# Reshaping a nanobody against PemK

A tyrosine on a loop of the bacterial growth inhibitor PemK lay between the framework and the CDR3 loop of a designed nanobody. That loop and the neighboring parts of PemK formed the binding site. Every structure and binding outcome described here came from computational prediction, not from measurement.

Target sequence: MRRGDIILCALQGDYGKPRPAVVVQTDIVNETHESITLCPLTTHLIDASLFRISILPGKQSGLKQTSQVMVDKITSQKRVKLREKIGELTIDQLKKINAALRFWQDLN

Starting nanobody: QVQLVESGGGLVQPGGSLRLSCAASGFNISDYWASWVRQAPGEGFEWVSSIDFDGTTFDGDSAKGRFTTSRDDAKNTLYLQMSNLQPEDTGVYYCATDDDYVIDPDTDSWGQGTQVTVSS

Predicted structure:
Amino acid sequence: MRRGDIILCALQGDYGKPRPAVVVQTDIVNETHESITLCPLTTHLIDASLFRISILPGKQSGLKQTSQVMVDKITSQKRVKLREKIGELTIDQLKKINAALRFWQDLN
Amino acid sequence: QVQLVESGGGLVQPGGSLRLSCAASGFNISDYWASWVRQAPGEGFEWVSSIDFDGTTFDGDSAKGRFTTSRDDAKNTLYLQMSNLQPEDTGVYYCATDDDYVIDPDTDSWGQGTQVTVSS
């Protein structure tokens, strides 16, 4: 599991139902840390490209519907709640995620 | 008026079977992700299974190998076939629909639930 992977994970409030999310945690700790930092995906699309990054369905992403990565809903979950990898972001999409994270969290 | 009505619950002995139904009215259930969710006495909700708009099913750990979710588009009805029921399966079973990756009782349609009781 690596940064930029799209995985299925049960998040808080989902009753155990898995949903797609993007791994945004550093790869250095991804195999050993108890928790994983994620940005969930939604099919409720909005015009907010500074913190919502659109991902098309297909073999690369593993999605069946156009979705947005919700950088504004960044969260942490226990590693044991992860189900499976379904796809991954492109390098360009991950660069957009990095910029959105810097924007949302007001990092220099 | 959008409505979901569950039925088919009841009392069954361990190892028994039940078939739950969820009749939808006011909308086409096949246009949405549809899910079964249950609540044991004194506990929170637990996702059981889902079926998406193209008929692909997804099962929770409690459902794998024992429960089968299906949909009859002509009857606008979702089904849950349960087999090998155990006392821990006791609870109220709800059907719900959504148009996103999550089930939200504040924004999604939910039925009133049907009681399943498995006596030990």

Residues are numbered sequentially along each chain, not by an antibody scheme. All swaps were in the nanobody, and each design was built on and compared with the best so far, called the current lead.

At the start, framework residues Phe45 and Trp47 rested against target Tyr15, and Trp47 also formed a backbone hydrogen bond with it. CDR2 faced target Lys64 and Gln65, while CDR3 reached from target Tyr15 to His44.

## Design 1: Ser50 to Pro

Ser50, in CDR2, only grazed target Lys17. Proline there was predicted to be very harmful, and the starting nanobody remained the current lead. No reliable binding pose emerged. Proline restricts the backbone and cannot donate a backbone hydrogen bond, so it may have distorted CDR2.

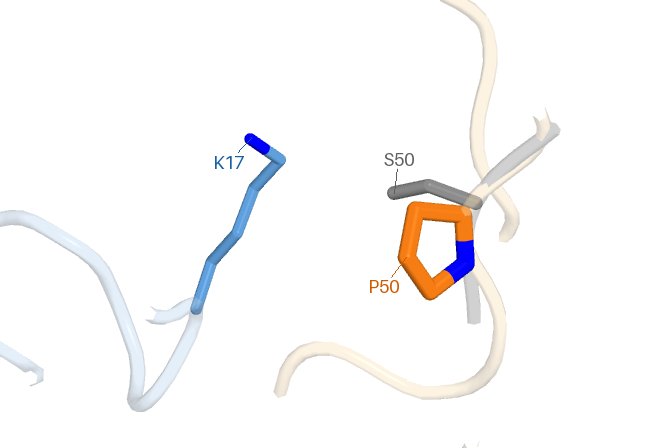
Ser50 to Pro near target Lys17, with the variant laid onto the earlier pose; in close-ups, old side chains are gray, new ones orange and target residues blue. In every panel, a dashed line is a polar contact in that particular model; the description keeps to bonds found in a majority of the models.

## Design 2: Val102 to Arg and Ile103 to Val

In CDR3, Val102 lay against target Arg19 and Ile103 against target Lys17. The pair underperformed in silico and was dropped. Arg102 found no lasting partner, and Val103 merely brushed target Gln12 and Gly13. Despite new contacts elsewhere, binder Asp100 lost its hydrogen bonds to target Thr42 and Thr43. Charge repulsion from target Arg19 or the shorter valine could have been responsible.

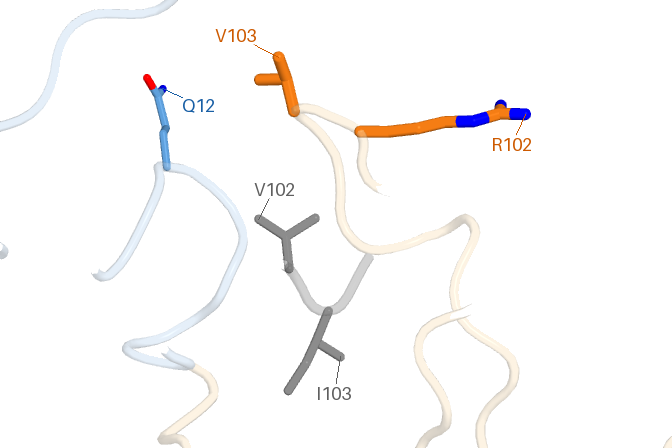
Val102 to Arg and Ile103 to Val near target Gln12, with the old binder laid onto the new pose.

## Design 3: Phe58 to Ile

Phe58, in CDR2, had no consistent contact with PemK. Computed binding went up with isoleucine, and this design became the current lead. Ile58 settled against target Pro18, suggesting that its branched hydrocarbon side chain suited the nonpolar proline ring.

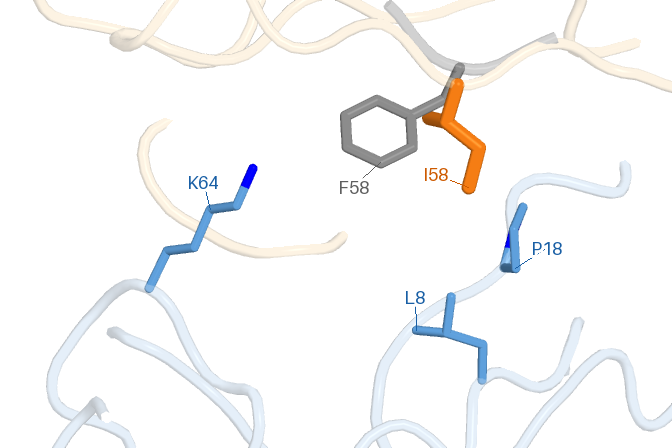
Phe58 to Ile with target Leu8, Pro18 and Lys64.

## Design 4: Phe53 to Tyr and Asp54 to Ser

In CDR2, Phe53 leaned on target Gln65, and Asp54 formed a salt bridge with target Lys64. The calculation disfavored the pair, which was set aside. Tyr53 still met Gln65, but Ser54 lost touch with the target. The missing charge pair was the likelier cause, although neither swap was tried alone.

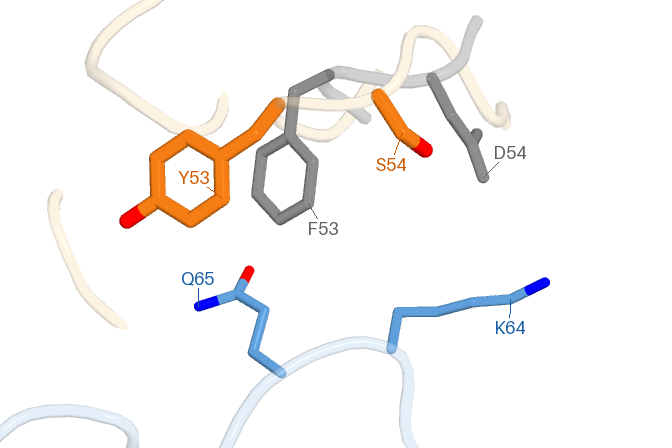
Phe53 to Tyr and Asp54 to Ser with target Lys64 and Gln65.

## Design 5: Ile103 to Leu and Pro105 to Arg

Ile103 touched target Tyr15 and Lys17, and its CDR3 neighbor Pro105 also touched that tyrosine. Together the swaps were expected to enhance affinity, and both entered the current lead. Leu103 kept the same partners, while Arg105 only skimmed Tyr15. These contacts did not explain the gain, and neither swap could be credited separately.

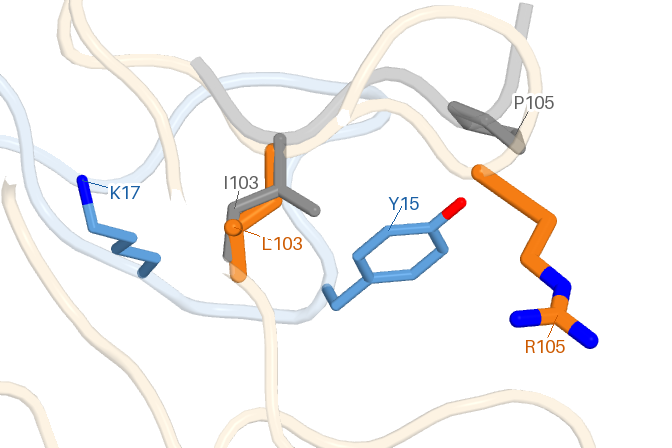
Ile103 to Leu and Pro105 to Arg with target Tyr15 and Lys17.

## Design 6: Tyr101 to Arg

Tyr101, in CDR3, nestled among target Pro20, Leu41, Thr42 and Thr43. It also hydrogen-bonded to target Ser67 and, through the backbone, to target Lys17. Computed binding fell sharply with arginine, so tyrosine stayed.

Arg101 still reached Pro20 and Thr43 and made a backbone hydrogen bond with target Arg19, but the other contacts vanished. A flexible, charged chain was probably a poor substitute for a ring that covered nonpolar surface and presented a hydroxyl at its tip.

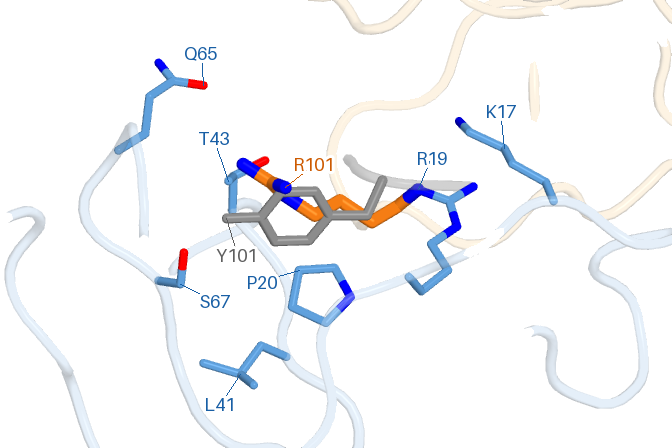
Tyr101 to Arg with target Lys17, Arg19, Pro20, Leu41, Thr43 and Ser67.

## Design 7: Val102 to His

Val102 still rested on target Arg19. Histidine outperformed it in silico and joined the current lead. His102 hydrogen-bonded to target Asp14, binder Leu103 added a backbone hydrogen bond to the same residue, and binder Tyr101 now touched Arg19. Valine's side chain cannot form hydrogen bonds, so the new attachment to Asp14 plausibly outweighed the bonds that binder Asp100 lost to target Thr42 and Thr43.

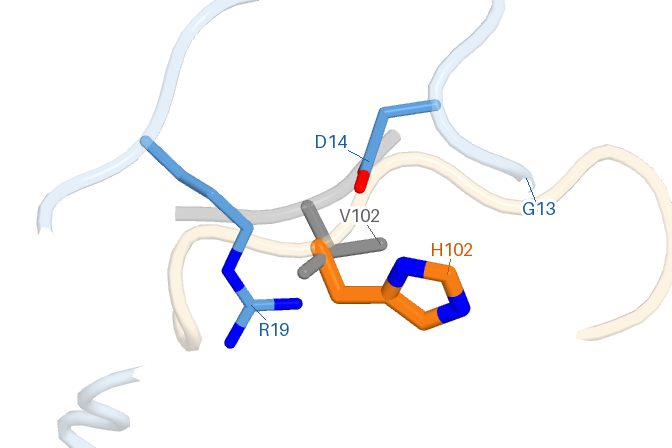
Val102 to His with target Gly13, Asp14 and Arg19.

## Design 8: Ile58 to Pro

Ile58 now sat against target Pro18 and Arg83. Proline was expected to reduce affinity and was not kept. Pro58 held neither contact, perhaps because its ring folds back onto the backbone and offers little reach.

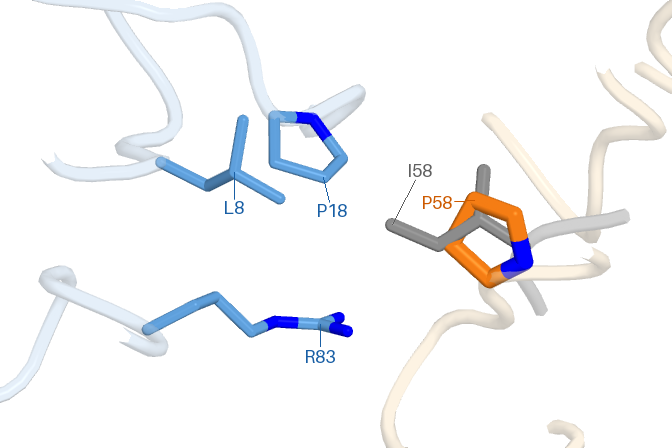
Ile58 to Pro with target Leu8, Pro18 and Arg83.

## Design 9: Asp106 to Glu

Asp106, in CDR3, had no regular partner on PemK. The swap was predicted to be harmless but no improvement, so the current lead stood. Glu106 also stayed clear of the target, as might be expected for a small change that preserved the charge.

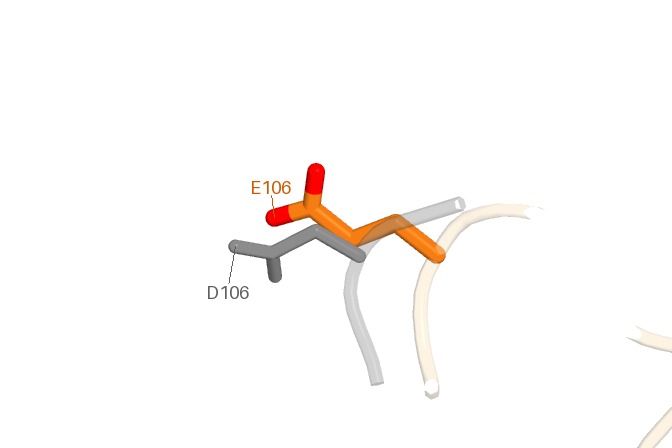
Asp106 to Glu, with no target residue close enough to be drawn.

## Design 10: Asp54 to Glu and Asp100 to Val

Asp54 paired with target Lys64, while Asp100 in CDR3 lightly touched target Arg19 and Leu41 through His44. The calculation strongly disfavored this design, and it was discarded.

Glu54 kept the charge but not the salt bridge. Val100 lay against target Thr43 and made a backbone hydrogen bond with target Lys17, while binder Tyr101 lost its own. Binder Thr56 and Asp59 also lost their bonds to target Lys64 and Arg83. Either swap might have unsettled the pose.

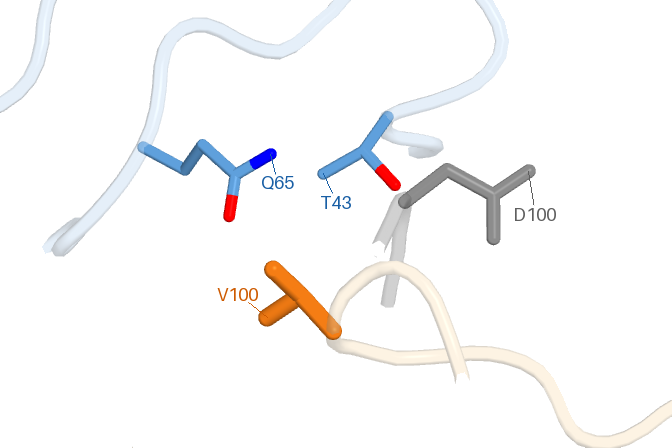
Asp100 to Val with target Thr43 and Gln65, with the old binder laid onto the new pose.

## Design 11: Asp52 to Gly and Asp104 to Ala

Asp52, in CDR2, formed a salt bridge with target Lys64, and Asp104, in CDR3, grazed target Tyr15. The swaps were expected to reduce affinity greatly, and both aspartates were retained. Neither new residue engaged PemK, and binder Phe53 and Asp54 no longer pressed against Lys64. A weaker hold on that lysine was a plausible cause, though Ala104 may have contributed.

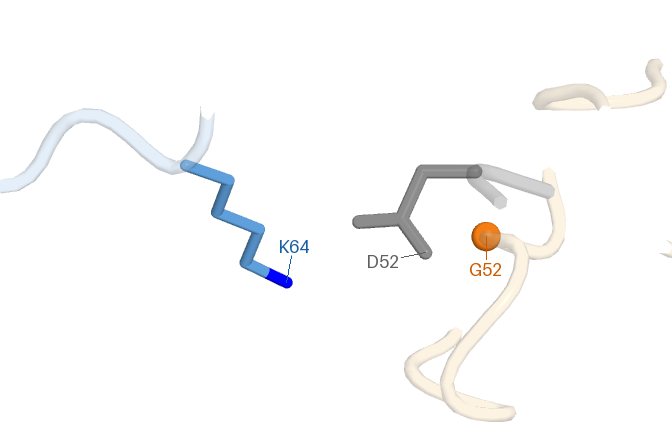
Asp52 to Gly with target Lys64.

## Design 12: Asp98 to Glu and His102 to Tyr

Asp98, in CDR3, had a salt bridge to target Lys17, and His102 bonded to target Asp14. This pair underperformed badly in silico and was dropped.

Glu98 formed salt bridges with target Lys17 and Arg19, and Tyr102 lay against target Arg19, Pro20 and Thr42. However, the bonds to Asp14 disappeared, as did a backbone hydrogen bond between binder Arg105 and target Tyr15. The new contacts apparently could not make up for releasing that target loop.

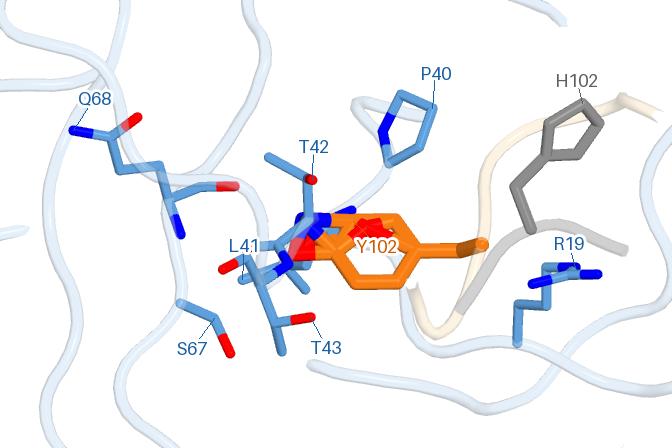
His102 to Tyr with target Arg19, Pro40 through Thr43, Ser67 and Gln68.

## Design 13: Phe53 to His and Asp98 to Ile

Phe53 covered target Lys64 and Gln65, while Asp98 paired with target Lys17. Computed binding went down, leaving the current lead in place. His53 lost contact with PemK, and Ile98 touched Lys17 but had no charge to offer it. Either loss could have accounted for the decline.

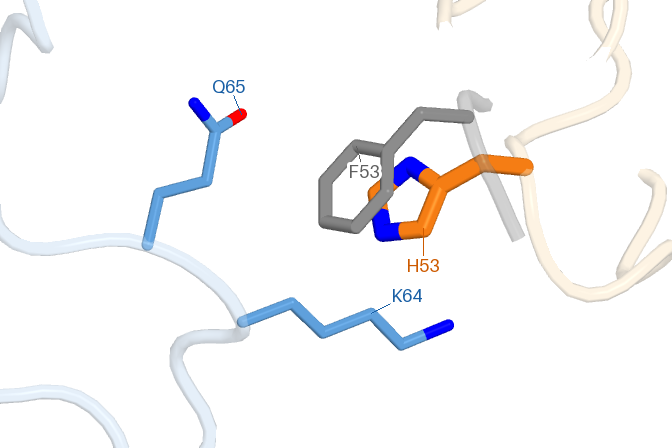
Phe53 to His with target Lys64 and Gln65.

## Design 14: Ala34 to Met

Ala34, in CDR1, made no lasting contact with the target. Methionine was predicted to be harmful and was not adopted. Met34 did not reach PemK either, and CDR3 even gained contacts, so the interface offered no explanation. The larger side chain may have crowded the nanobody's own structure.

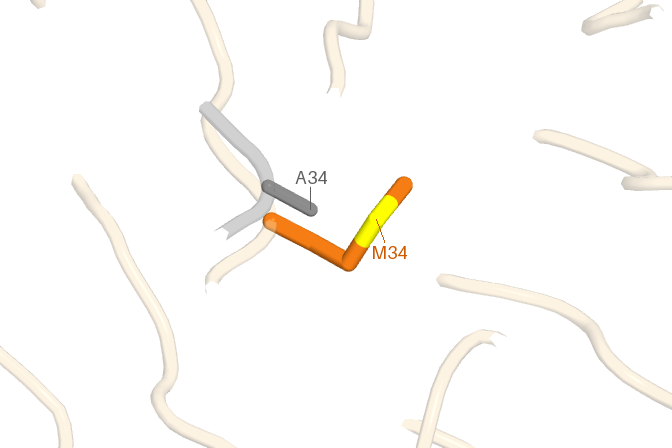
Ala34 to Met, with no target residue close enough to be drawn.

## Design 15: Ile58 to Tyr

Ile58 lay against target Pro18 and Arg83. Tyrosine performed about equally in silico, and the current lead kept isoleucine. Tyr58 reached target Leu8 instead, while binder Phe53 slipped off target Lys64. The gains and losses seemed to balance.

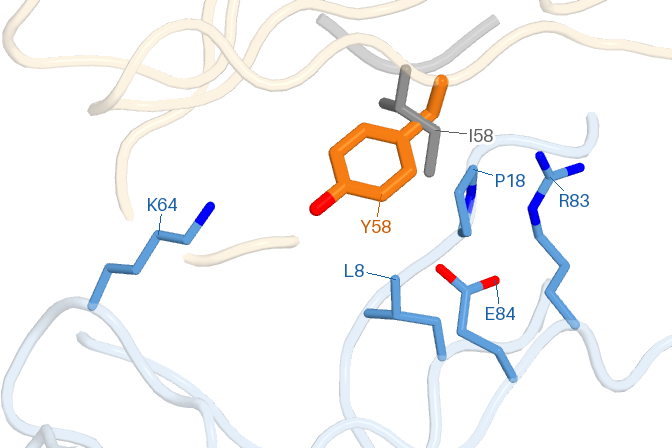
Ile58 to Tyr with target Leu8, Pro18, Lys64, Arg83 and Glu84.

## Design 16: Phe53 to Tyr and Asp100 to Leu

Phe53 met target Lys64 and Gln65, and Asp100 sat loosely beside target Arg19 and Leu41 through His44. The combination was predicted to be severely harmful and was discarded.

Tyr53 retained only Gln65. Leu100 leaned on target Thr43 and His44, but binder Tyr101 lost its backbone bond to target Lys17, just as it had alongside Val100. That recurrence suggested that a hydrophobic residue at position 100 disturbed CDR3, although neither design isolated the swap.

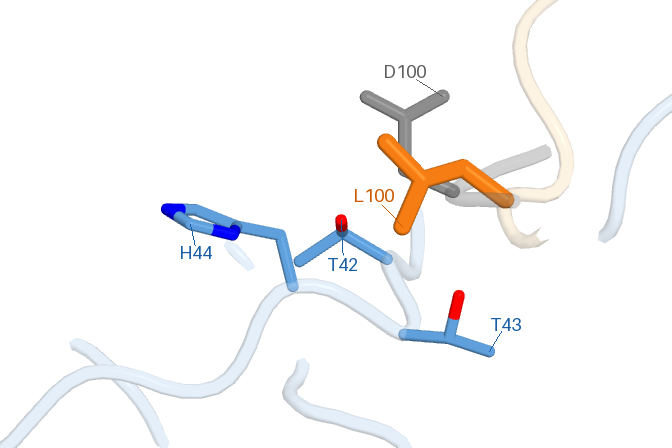
Asp100 to Leu with target Thr42, Thr43 and His44.

## Design 17: Phe53 to Val

The ring of Phe53 spanned target Lys64 and Gln65. Valine was disfavored by the calculation and was not carried forward. Val53 made only glancing contact with Gln65, probably because it was too short to cover that surface.

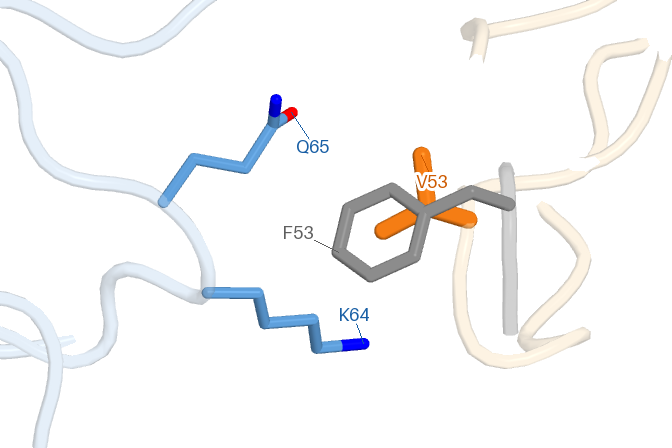
Phe53 to Val with target Lys64 and Gln65.

## Design 18: Phe53 to Trp and Ile58 to Tyr

Phe53 rested on target Lys64 and Gln65, and Ile58 on target Pro18 and Arg83. The calculation favored the pair, making this design the current lead. Trp53 lay against Gln65, and Tyr58 again reached target Leu8. Because Tyr58 alone had made little difference, the gain probably came from tryptophan, at least in this combination. Its broad ring may have covered the glutamine better.

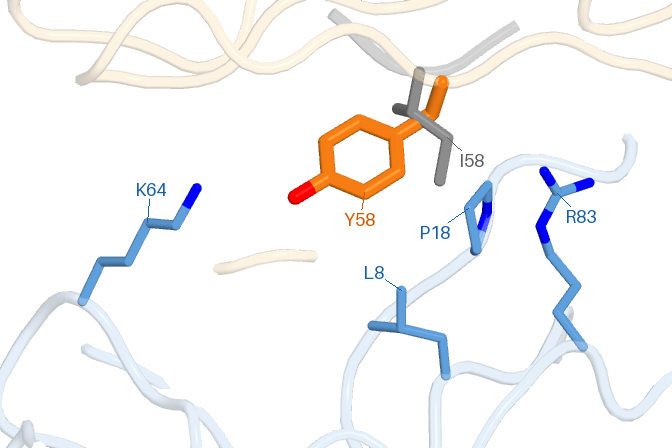
Ile58 to Tyr with target Leu8, Pro18, Lys64 and Arg83.

## The final nanobody

Design 18 was the best overall, carrying Trp53, Tyr58, His102, Leu103 and Arg105. It was predicted to bind far better than the starting nanobody, with a confidently modelled interface.

Final sequence: QVQLVESGGGLVQPGGSLRLSCAASGFNISDYWASWVRQAPGEGFEWVSSIDWDGTTYDGDSAKGRFTTSRDDAKNTLYLQMSNLQPEDTGVYYCATDDDYHLDRDTDSWGQGTQVTVSS

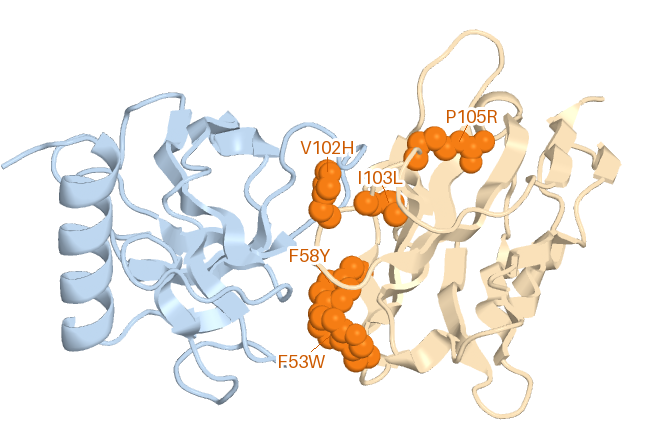
The final complex, with PemK pale blue, the nanobody pale orange and side chains that differ from the start as orange spheres.

## What PemK wanted from a binder

The predictions favored a close hold on the target loop from Asp14 to Pro18. Binder Phe45, Trp47, Leu103 and Trp110 surrounded target Tyr15 with aromatic and aliphatic surface, His102 hydrogen-bonded to target Asp14, and Asp98 paired with target Lys17. Beside that loop, binder position 101 suited a tyrosine, with its ring against target Pro20 and Leu41 and its hydroxyl available to target Ser67. Binder Asp99 secured target Thr43 and His44.

In CDR2, the predictions favored aspartates at 52 and 54, which joined Thr56 around target Lys64. Position 53 did best with a large, mostly nonpolar ring against target Gln65, and position 58 with isoleucine or tyrosine reaching target Pro18 or Leu8.

The calculations argued against proline at binder position 50 or 58, methionine at 34, valine at 53 and arginine at 101. Less certainly, because the swaps came in pairs, they disfavored replacing the aspartates at 52, 54 or 98, placing valine or leucine at 100, and putting arginine or tyrosine at 102.